Biochemist: The target is the lasso peptide biosynthesis B2 protein from Lachnoclostridium: MKVFKRLQYFLKYNHHKCLTIQALYYCGVYRLCILLIPMKKLERFFGKAGLETDFKEDIMQSSYVRNVAQVVNRVSSKTPWESKCLVRALTIRRILSRHKIPTTLYLGVMKQEEELRAHAWIRCGSFYLSGGDGEGYAKVATYGTQYEM

The starting minibinder is: MKIYEFEVDDVKILVVIGKDKDGNKVLYVVALDKDGKVLSVIKAKNGEIRVHLYKDKEDIDKALYEIAYRYMVANGFKIEFV

Predicted structure:
Amino acid sequence: MKVFKRLQYFLKYNHHKCLTIQALYYCGVYRLCILLIPMKKLERFFGKAGLETDFKEDIMQSSYVRNVAQVVNRVSSKTPWESKCLVRALTIRRILSRHKIPTTLYLGVMKQEEELRAHAWIRCGSFYLSGGDGEGYAKVATYGTQYEM
Amino acid sequence: MKIYEFEVDDVKILVVIGKDKDGNKVLYVVALDKDGKVLSVIKAKNGEIRVHLYKDKEDIDKALYEIAYRYMVANGFKIEFV
Repeated sequence: MKVFKRLQYFLKYNHHKCLTIQALYYCGVYRLCILLIPMKKLERFFGKAGLETDFKEDIMQSSYVRNVAQVVNRVSSKTPWESKCLVRALTIRRILSRHKIPTTLYLGVMKQEEELRAHAWIRCGSFYLSGGDGEGYAKVATYGTQYEM
Repeated sequence: MKIYEFEVDDVKILVVIGKDKDGNKVLYVVALDKDGKVLSVIKAKNGEIRVHLYKDKEDIDKALYEIAYRYMVANGFKIEFV
């Protein structure tokens, strides 16, 4: 009995650490990618262009999905580099793709104070995971992931 | 300087890509009606976009944003995501 409780605690504690380490790793990797790779080439890794995943899809791992979003959003807020919304969206997409969980990544633009503001946000089912829901942005690109059963 | 011209639903689209006197990349997207009247203009330079919106043409402006984004990406413009 005590052995099972210790094992559960050990696995839960190490799972949280593992997710935090993954978030840090991918946030760093994607920041470097954005700095070093032209957007034309980088967009090839975002997903299938034009694909929107089903809004009403029943996500069996909804608790895990929310936890991933929370960890990635928290980790990215502590990094010193810019372009955080795209870094967060790509990191979430990557972590969830390892579990074959479909997501939709959006890119949008808006005018603010005579400048273009570009924004990225990501959704899983009806749940918006990072970057809000894109209100105020003109959607300019959509990338979805899909997996065979 | 590169110039692209095409037409969508009686609206002529002109995309001009070049450099200013300081060497900065500049992109213009201009929407014209069948009579050559300017409906809308998007100018992009080093992350700055200036938009002159023609009243009652919001659907044209949204299409122009997508065109501007695609040409900026294809021509190596730097795009900042906030």

Structural biologist: Every structure and binding change here is a computed prediction, not a measurement.

Biochemist: What's the binding outcome of mutating the binder's phenylalanine 81 to histidine?

Structural biologist: A predicted reduction. Phe81 sits in a loop and nestles against the target's Met39, Leu86, Leu107, Ala118 and His119. With histidine, the binder can't be placed reliably, perhaps because a smaller, polar ring suits that greasy pocket poorly. The starting design remains the template, our best so far.

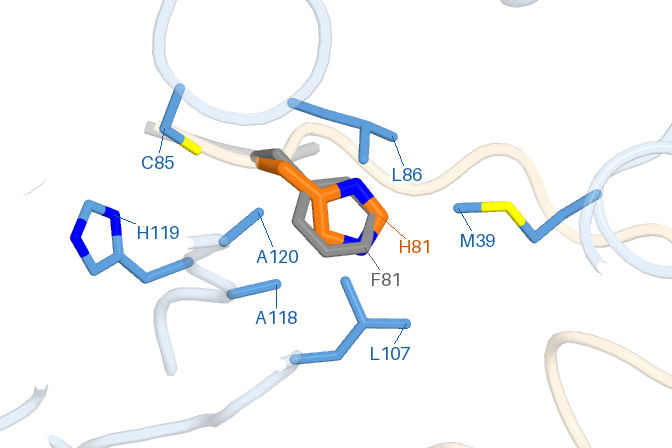
Phenylalanine 81 to histidine near Met39, Leu86 and Leu107, with the old side chain gray, the new one orange and target residues blue. Each close-up shows one of several predicted models, with close polar atoms joined by dashes; some don't hold up in repeat predictions, and the text doesn't count them.

Biochemist: Suppose we introduce glutamate 66 to tyrosine and arginine 70 to aspartate. What happens?

Structural biologist: Predicted binding decreases, so we keep neither. Both original residues lie on the binder's first helix and only graze the target's Val140. The mutant has no dependable binding position, which those faint contacts don't explain.

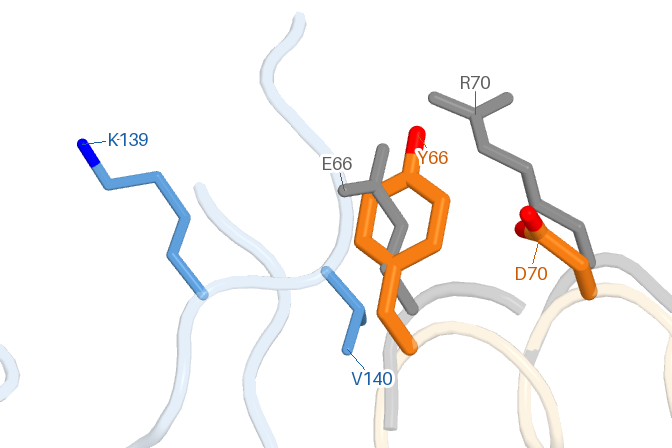
Glutamate 66 to tyrosine and arginine 70 to aspartate, with the target's Lys139 and Val140.

Biochemist: What does valine 73 to tyrosine do to affinity?

Structural biologist: Lowers it, in the prediction. Val73, on the same helix, rests against the target's Met39 and Lys40. With tyrosine the docking becomes uncertain, possibly because the ring is too bulky there. Valine stays.

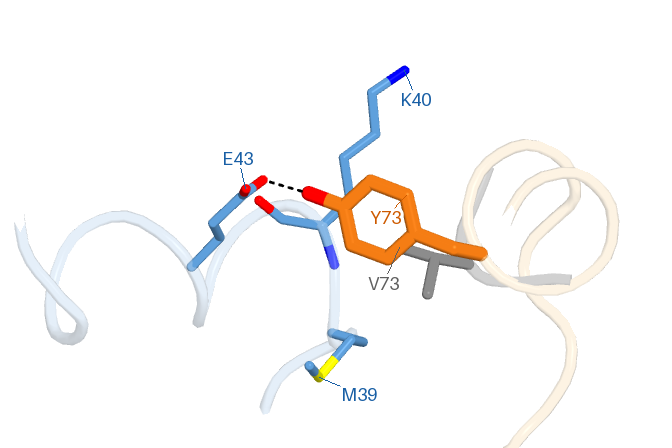
Valine 73 to tyrosine, with the target's Met39, Lys40 and Glu43.

Biochemist: Explain what tyrosine 69 to phenylalanine does alongside phenylalanine 81 to glutamate.

Structural biologist: The pair is predicted to impair binding and is dropped. The helix's Tyr69 hydrogen-bonds to the target's Glu43 and leans on Val140. Phenylalanine lacks the hydroxyl for that bond, while glutamate brings charge to the nonpolar pocket. No trustworthy complex emerges, and either could be responsible.

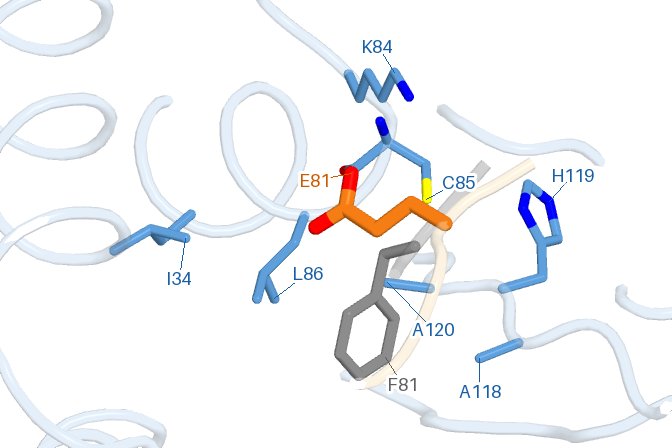
Phenylalanine 81 to glutamate, with the target's Lys84, Leu86 and Ala118.

Biochemist: What's the outcome of phenylalanine 81 to alanine?

Structural biologist: A reduction in modelled binding, again without a clear docking position. A methyl group would leave the pocket largely empty, so being nonpolar apparently isn't enough. The template is unchanged.

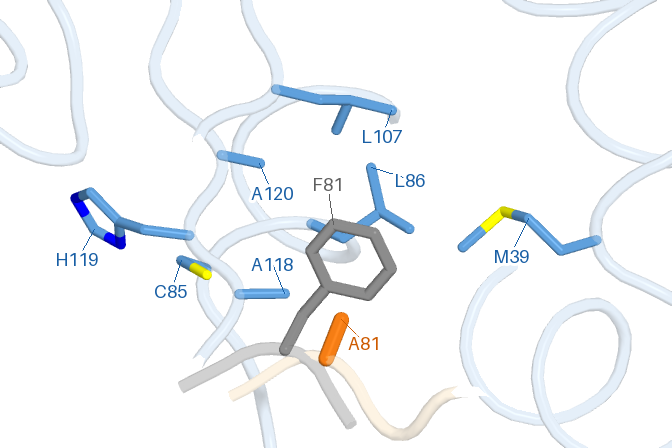
Phenylalanine 81 to alanine, with the target's Met39, Leu86 and Leu107.

Biochemist: Say we combine isoleucine 79 to lysine with phenylalanine 81 to methionine. What happens?

Structural biologist: Binding is expected to decrease, so both are discarded. The binder's Ile79, in the same loop, merely brushes the target's Ala118, and the mutant can't be positioned with confidence. Flexible methionine may be a poor substitute for a flat ring, though the lysine could also be to blame.

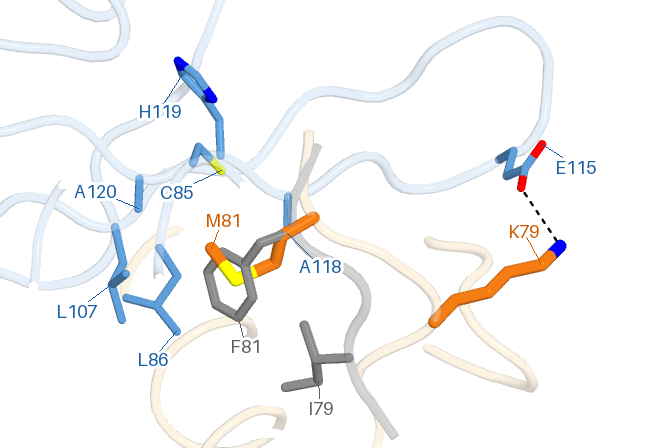
Isoleucine 79 to lysine and phenylalanine 81 to methionine, with the target's Leu86, Leu107 and Ala118.

Biochemist: What do tyrosine 69 to tryptophan and alanine 74 to lysine do to affinity?

Structural biologist: Nothing meaningful; predicted affinity holds steady, and so does the template. Trp69 gives up the hydrogen bond to the target's Glu43 but reaches Leu107 and Val109 as well as Val140, plausibly an even trade. Lys74, like the alanine, hardly meets the target's Lys40.

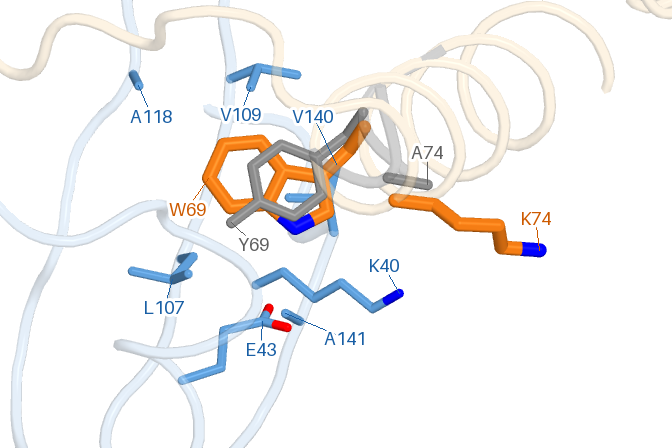
Tyrosine 69 to tryptophan and alanine 74 to lysine, with the target's Lys40, Glu43, Leu107 and Val109.

Biochemist: Explain what aspartate 56 to isoleucine and alanine 74 to glutamate do together.

Structural biologist: They enhance predicted binding, and this design becomes the template. Glu74 extends from the helix to lie against the target's Lys40 and form a salt bridge. The binder's Val51 also gains a backbone hydrogen bond with the target's Glu114. Loop position 56 makes no lasting contact either way, so the bridge is the likelier cause, though it isn't tested alone.

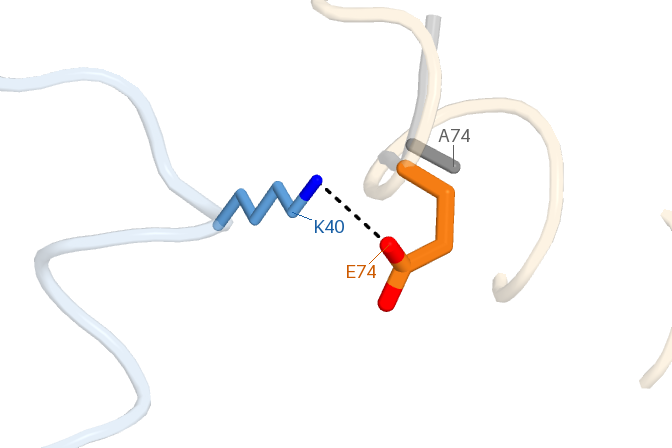
Alanine 74 to glutamate, with the target's Lys40.

Biochemist: What's the outcome of valine 82 to glutamine?

Structural biologist: A predicted improvement, which we carry forward. This terminal residue keeps its backbone hydrogen bond with the target's Ala118, adds another with Cys85, and hydrogen-bonds to Tyr137. The binder's Phe81 also picks up the target's Ala120. A polar side chain seems to help secure the tail.

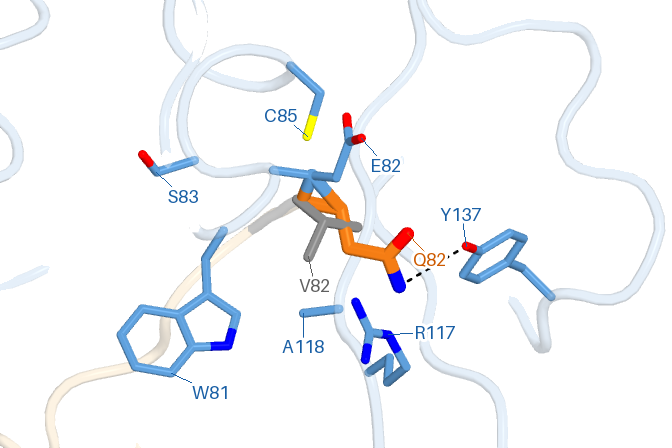
Valine 82 to glutamine, with the target's Cys85, Ala118 and Tyr137.

Biochemist: Suppose we introduce tyrosine 65 to glutamate. What happens?

Structural biologist: Modelled binding decreases sharply, so tyrosine stays. From the helix, its ring covers the target's Val109 and Leu116. Glutamate keeps Leu116 and hydrogen-bonds to the backbone of Lys111, but loses Val109, and the binder's Gln82 lets go of Cys85. Even a new salt bridge from the binder's Asp61 to Lys111 apparently can't replace aromatic packing.

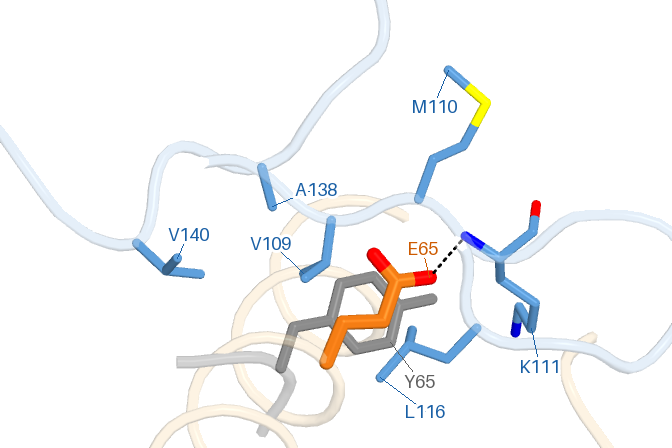
Tyrosine 65 to glutamate, with the target's Val109, Lys111 and Leu116.

Biochemist: What does lysine 78 to tryptophan do to affinity?

Structural biologist: Raises it, by prediction, giving a new template. The loop's lysine only skims the target's Ile34 and Leu35, whereas tryptophan settles onto Ile34 and Met39, a nonpolar surface that probably suits its broad ring. The binder's Ile79 now presses on the target's Ala118, and its Glu80 forms a backbone hydrogen bond there.

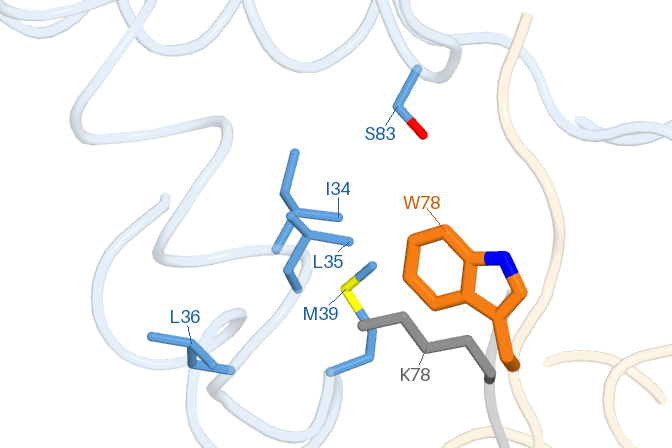
Lysine 78 to tryptophan, with the target's Ile34, Leu35 and Met39.

Biochemist: Explain what arginine 50 to isoleucine does with glutamate 66 to arginine.

Structural biologist: Together they impair computed binding, and we leave them out. Position 50, on a strand, scarcely touches the target's Glu114 before or after. Arg66 keeps the contact with Val140 and adds a hydrogen bond to the target's Lys139 backbone. However, the binder's Val51, Trp78 and Ile79 each lose some packing, which may outweigh that gain.

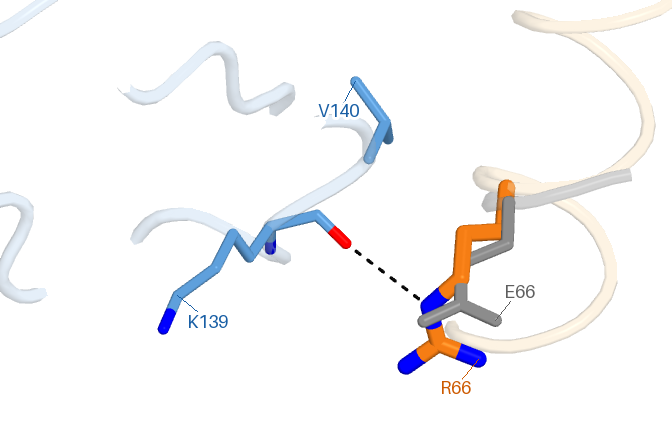
Glutamate 66 to arginine, with the target's Lys139 and Val140.

Biochemist: What's the outcome of aspartate 59 to lysine?

Structural biologist: No meaningful shift is predicted, and the template stands. Neither residue holds a contact with the target from this loop, so reversing the charge presumably matters little.

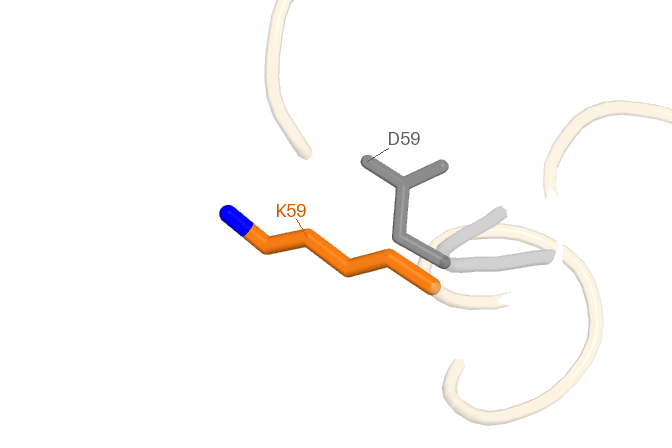
Aspartate 59 to lysine, with no target residue near enough to draw.

Biochemist: Say we introduce arginine 70 to glutamate. What happens?

Structural biologist: Predicted binding falls steeply, so arginine stays. In the current template, Arg70 forms a salt bridge with the target's Glu43. Glutamate makes no stable contact and is probably repelled. The binder's tail also loses its Ile79 and Glu80 contacts with Ala118, and its hydrogen bond to Tyr137.

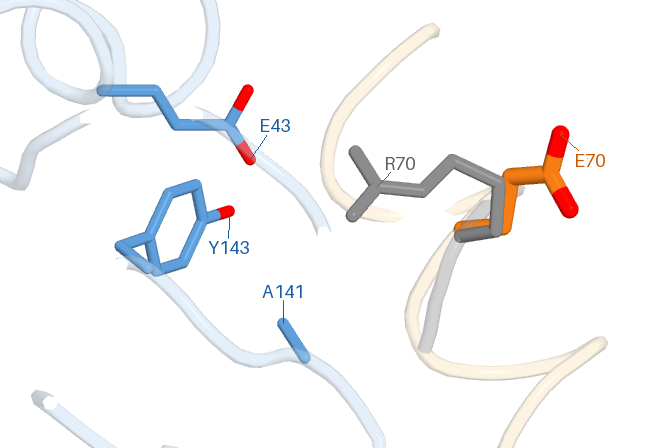
Arginine 70 to glutamate, with the target's Glu43, Ala141 and Tyr143.

Biochemist: What do glutamate 66 to aspartate and glutamate 80 to phenylalanine do to affinity?

Structural biologist: Lower it greatly in the prediction, with no reliable complex, so neither is kept. Shorter aspartate may fall short of the target's Val140, which Glu66 lies against. Phenylalanine removes a like-charge pairing with the target's Glu82, but might disturb the backbone hydrogen bond from position 80 to Ala118. Their effects can't be separated.

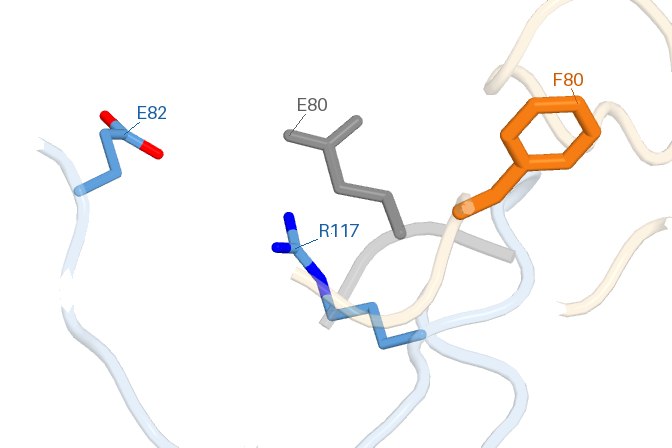
Glutamate 80 to phenylalanine, with the target's Glu82 and Arg117.

Biochemist: Explain what glutamate 74 to arginine does.

Structural biologist: It impairs predicted binding, so glutamate stays. The salt bridge and packing with the target's Lys40 give way to a glancing contact. That supports the idea that this lysine prefers a negative partner.

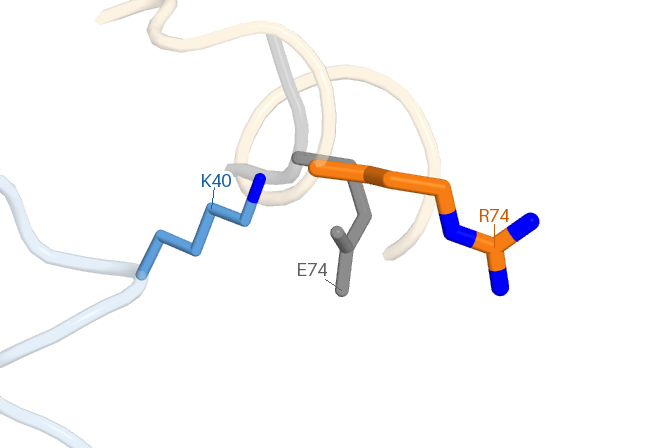
Glutamate 74 to arginine, with the target's Lys40.

Biochemist: What's the outcome of tyrosine 65 to tryptophan with glutamate 66 to arginine?

Structural biologist: A predicted improvement, and both join the template. Trp65 keeps the target's Val109, Leu116 and Ala138 and adds Lys111, while Arg66 again hydrogen-bonds to the Lys139 backbone. This comes despite the binder's Tyr69 losing its hydrogen bond to Glu43, and Ile79 and Glu80 releasing Ala118. The larger ring may help, but neither mutation is tested alone.

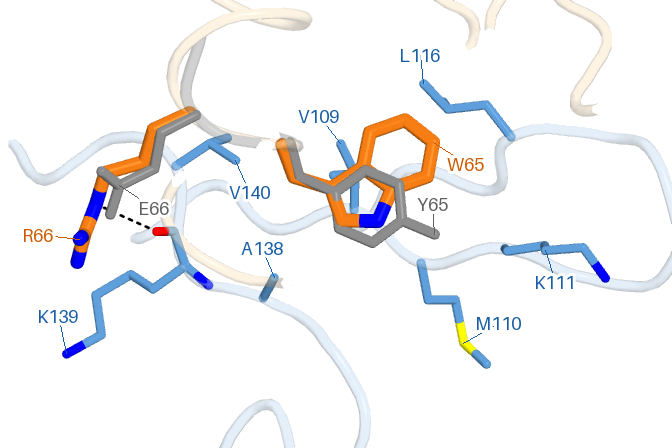
Tyrosine 65 to tryptophan and glutamate 66 to arginine, with the target's Val109, Lys111, Leu116 and Lys139.

Biochemist: Which design is best overall?

Structural biologist: That one, carrying Ile56, Trp65, Arg66, Glu74, Trp78 and Gln82. It has a confidently modelled interface and far better predicted binding than the start: MKIYEFEVDDVKILVVIGKDKDGNKVLYVVALDKDGKVLSVIKAKNGEIRVHLYKIKEDIDKALWRIAYRYMVENGFWIEFQ

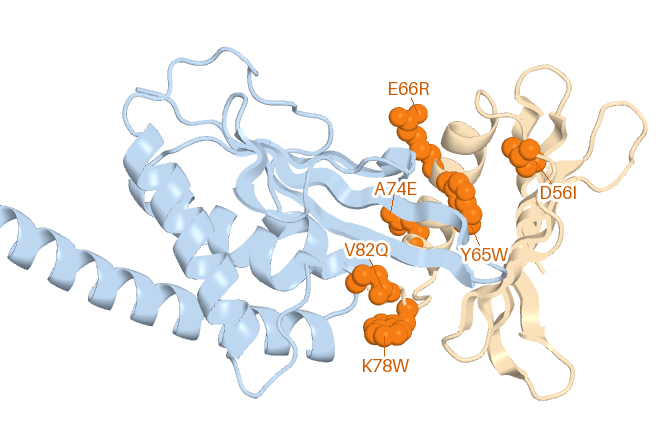
The final complex, with the target pale blue, the binder pale orange and the mutated side chains as orange spheres.

Biochemist: So what does this target want from a binder?

Structural biologist: The predictions favor phenylalanine at binder position 81, filling the target's pocket around Met39, Leu86 and Leu107, and a large aromatic at 65, over Val109 and Leu116. Along the helix, they favor an aromatic at 69 against the target's Val140, compact valine at 73, and complementary charges: Arg70 for the target's Glu43, and Glu74 for its Lys40. Arg66 can reach the target's backbone, though its own benefit is unproven.

In the tail, they favor glutamine at 82, whose backbone pairs with the target's Ala118, and tryptophan at 78, although the final model doesn't clearly retain that ring's packing. They argue against smaller or polar residues at 81, a bulky ring at 73, acids at 65 or 70, and arginine at 74.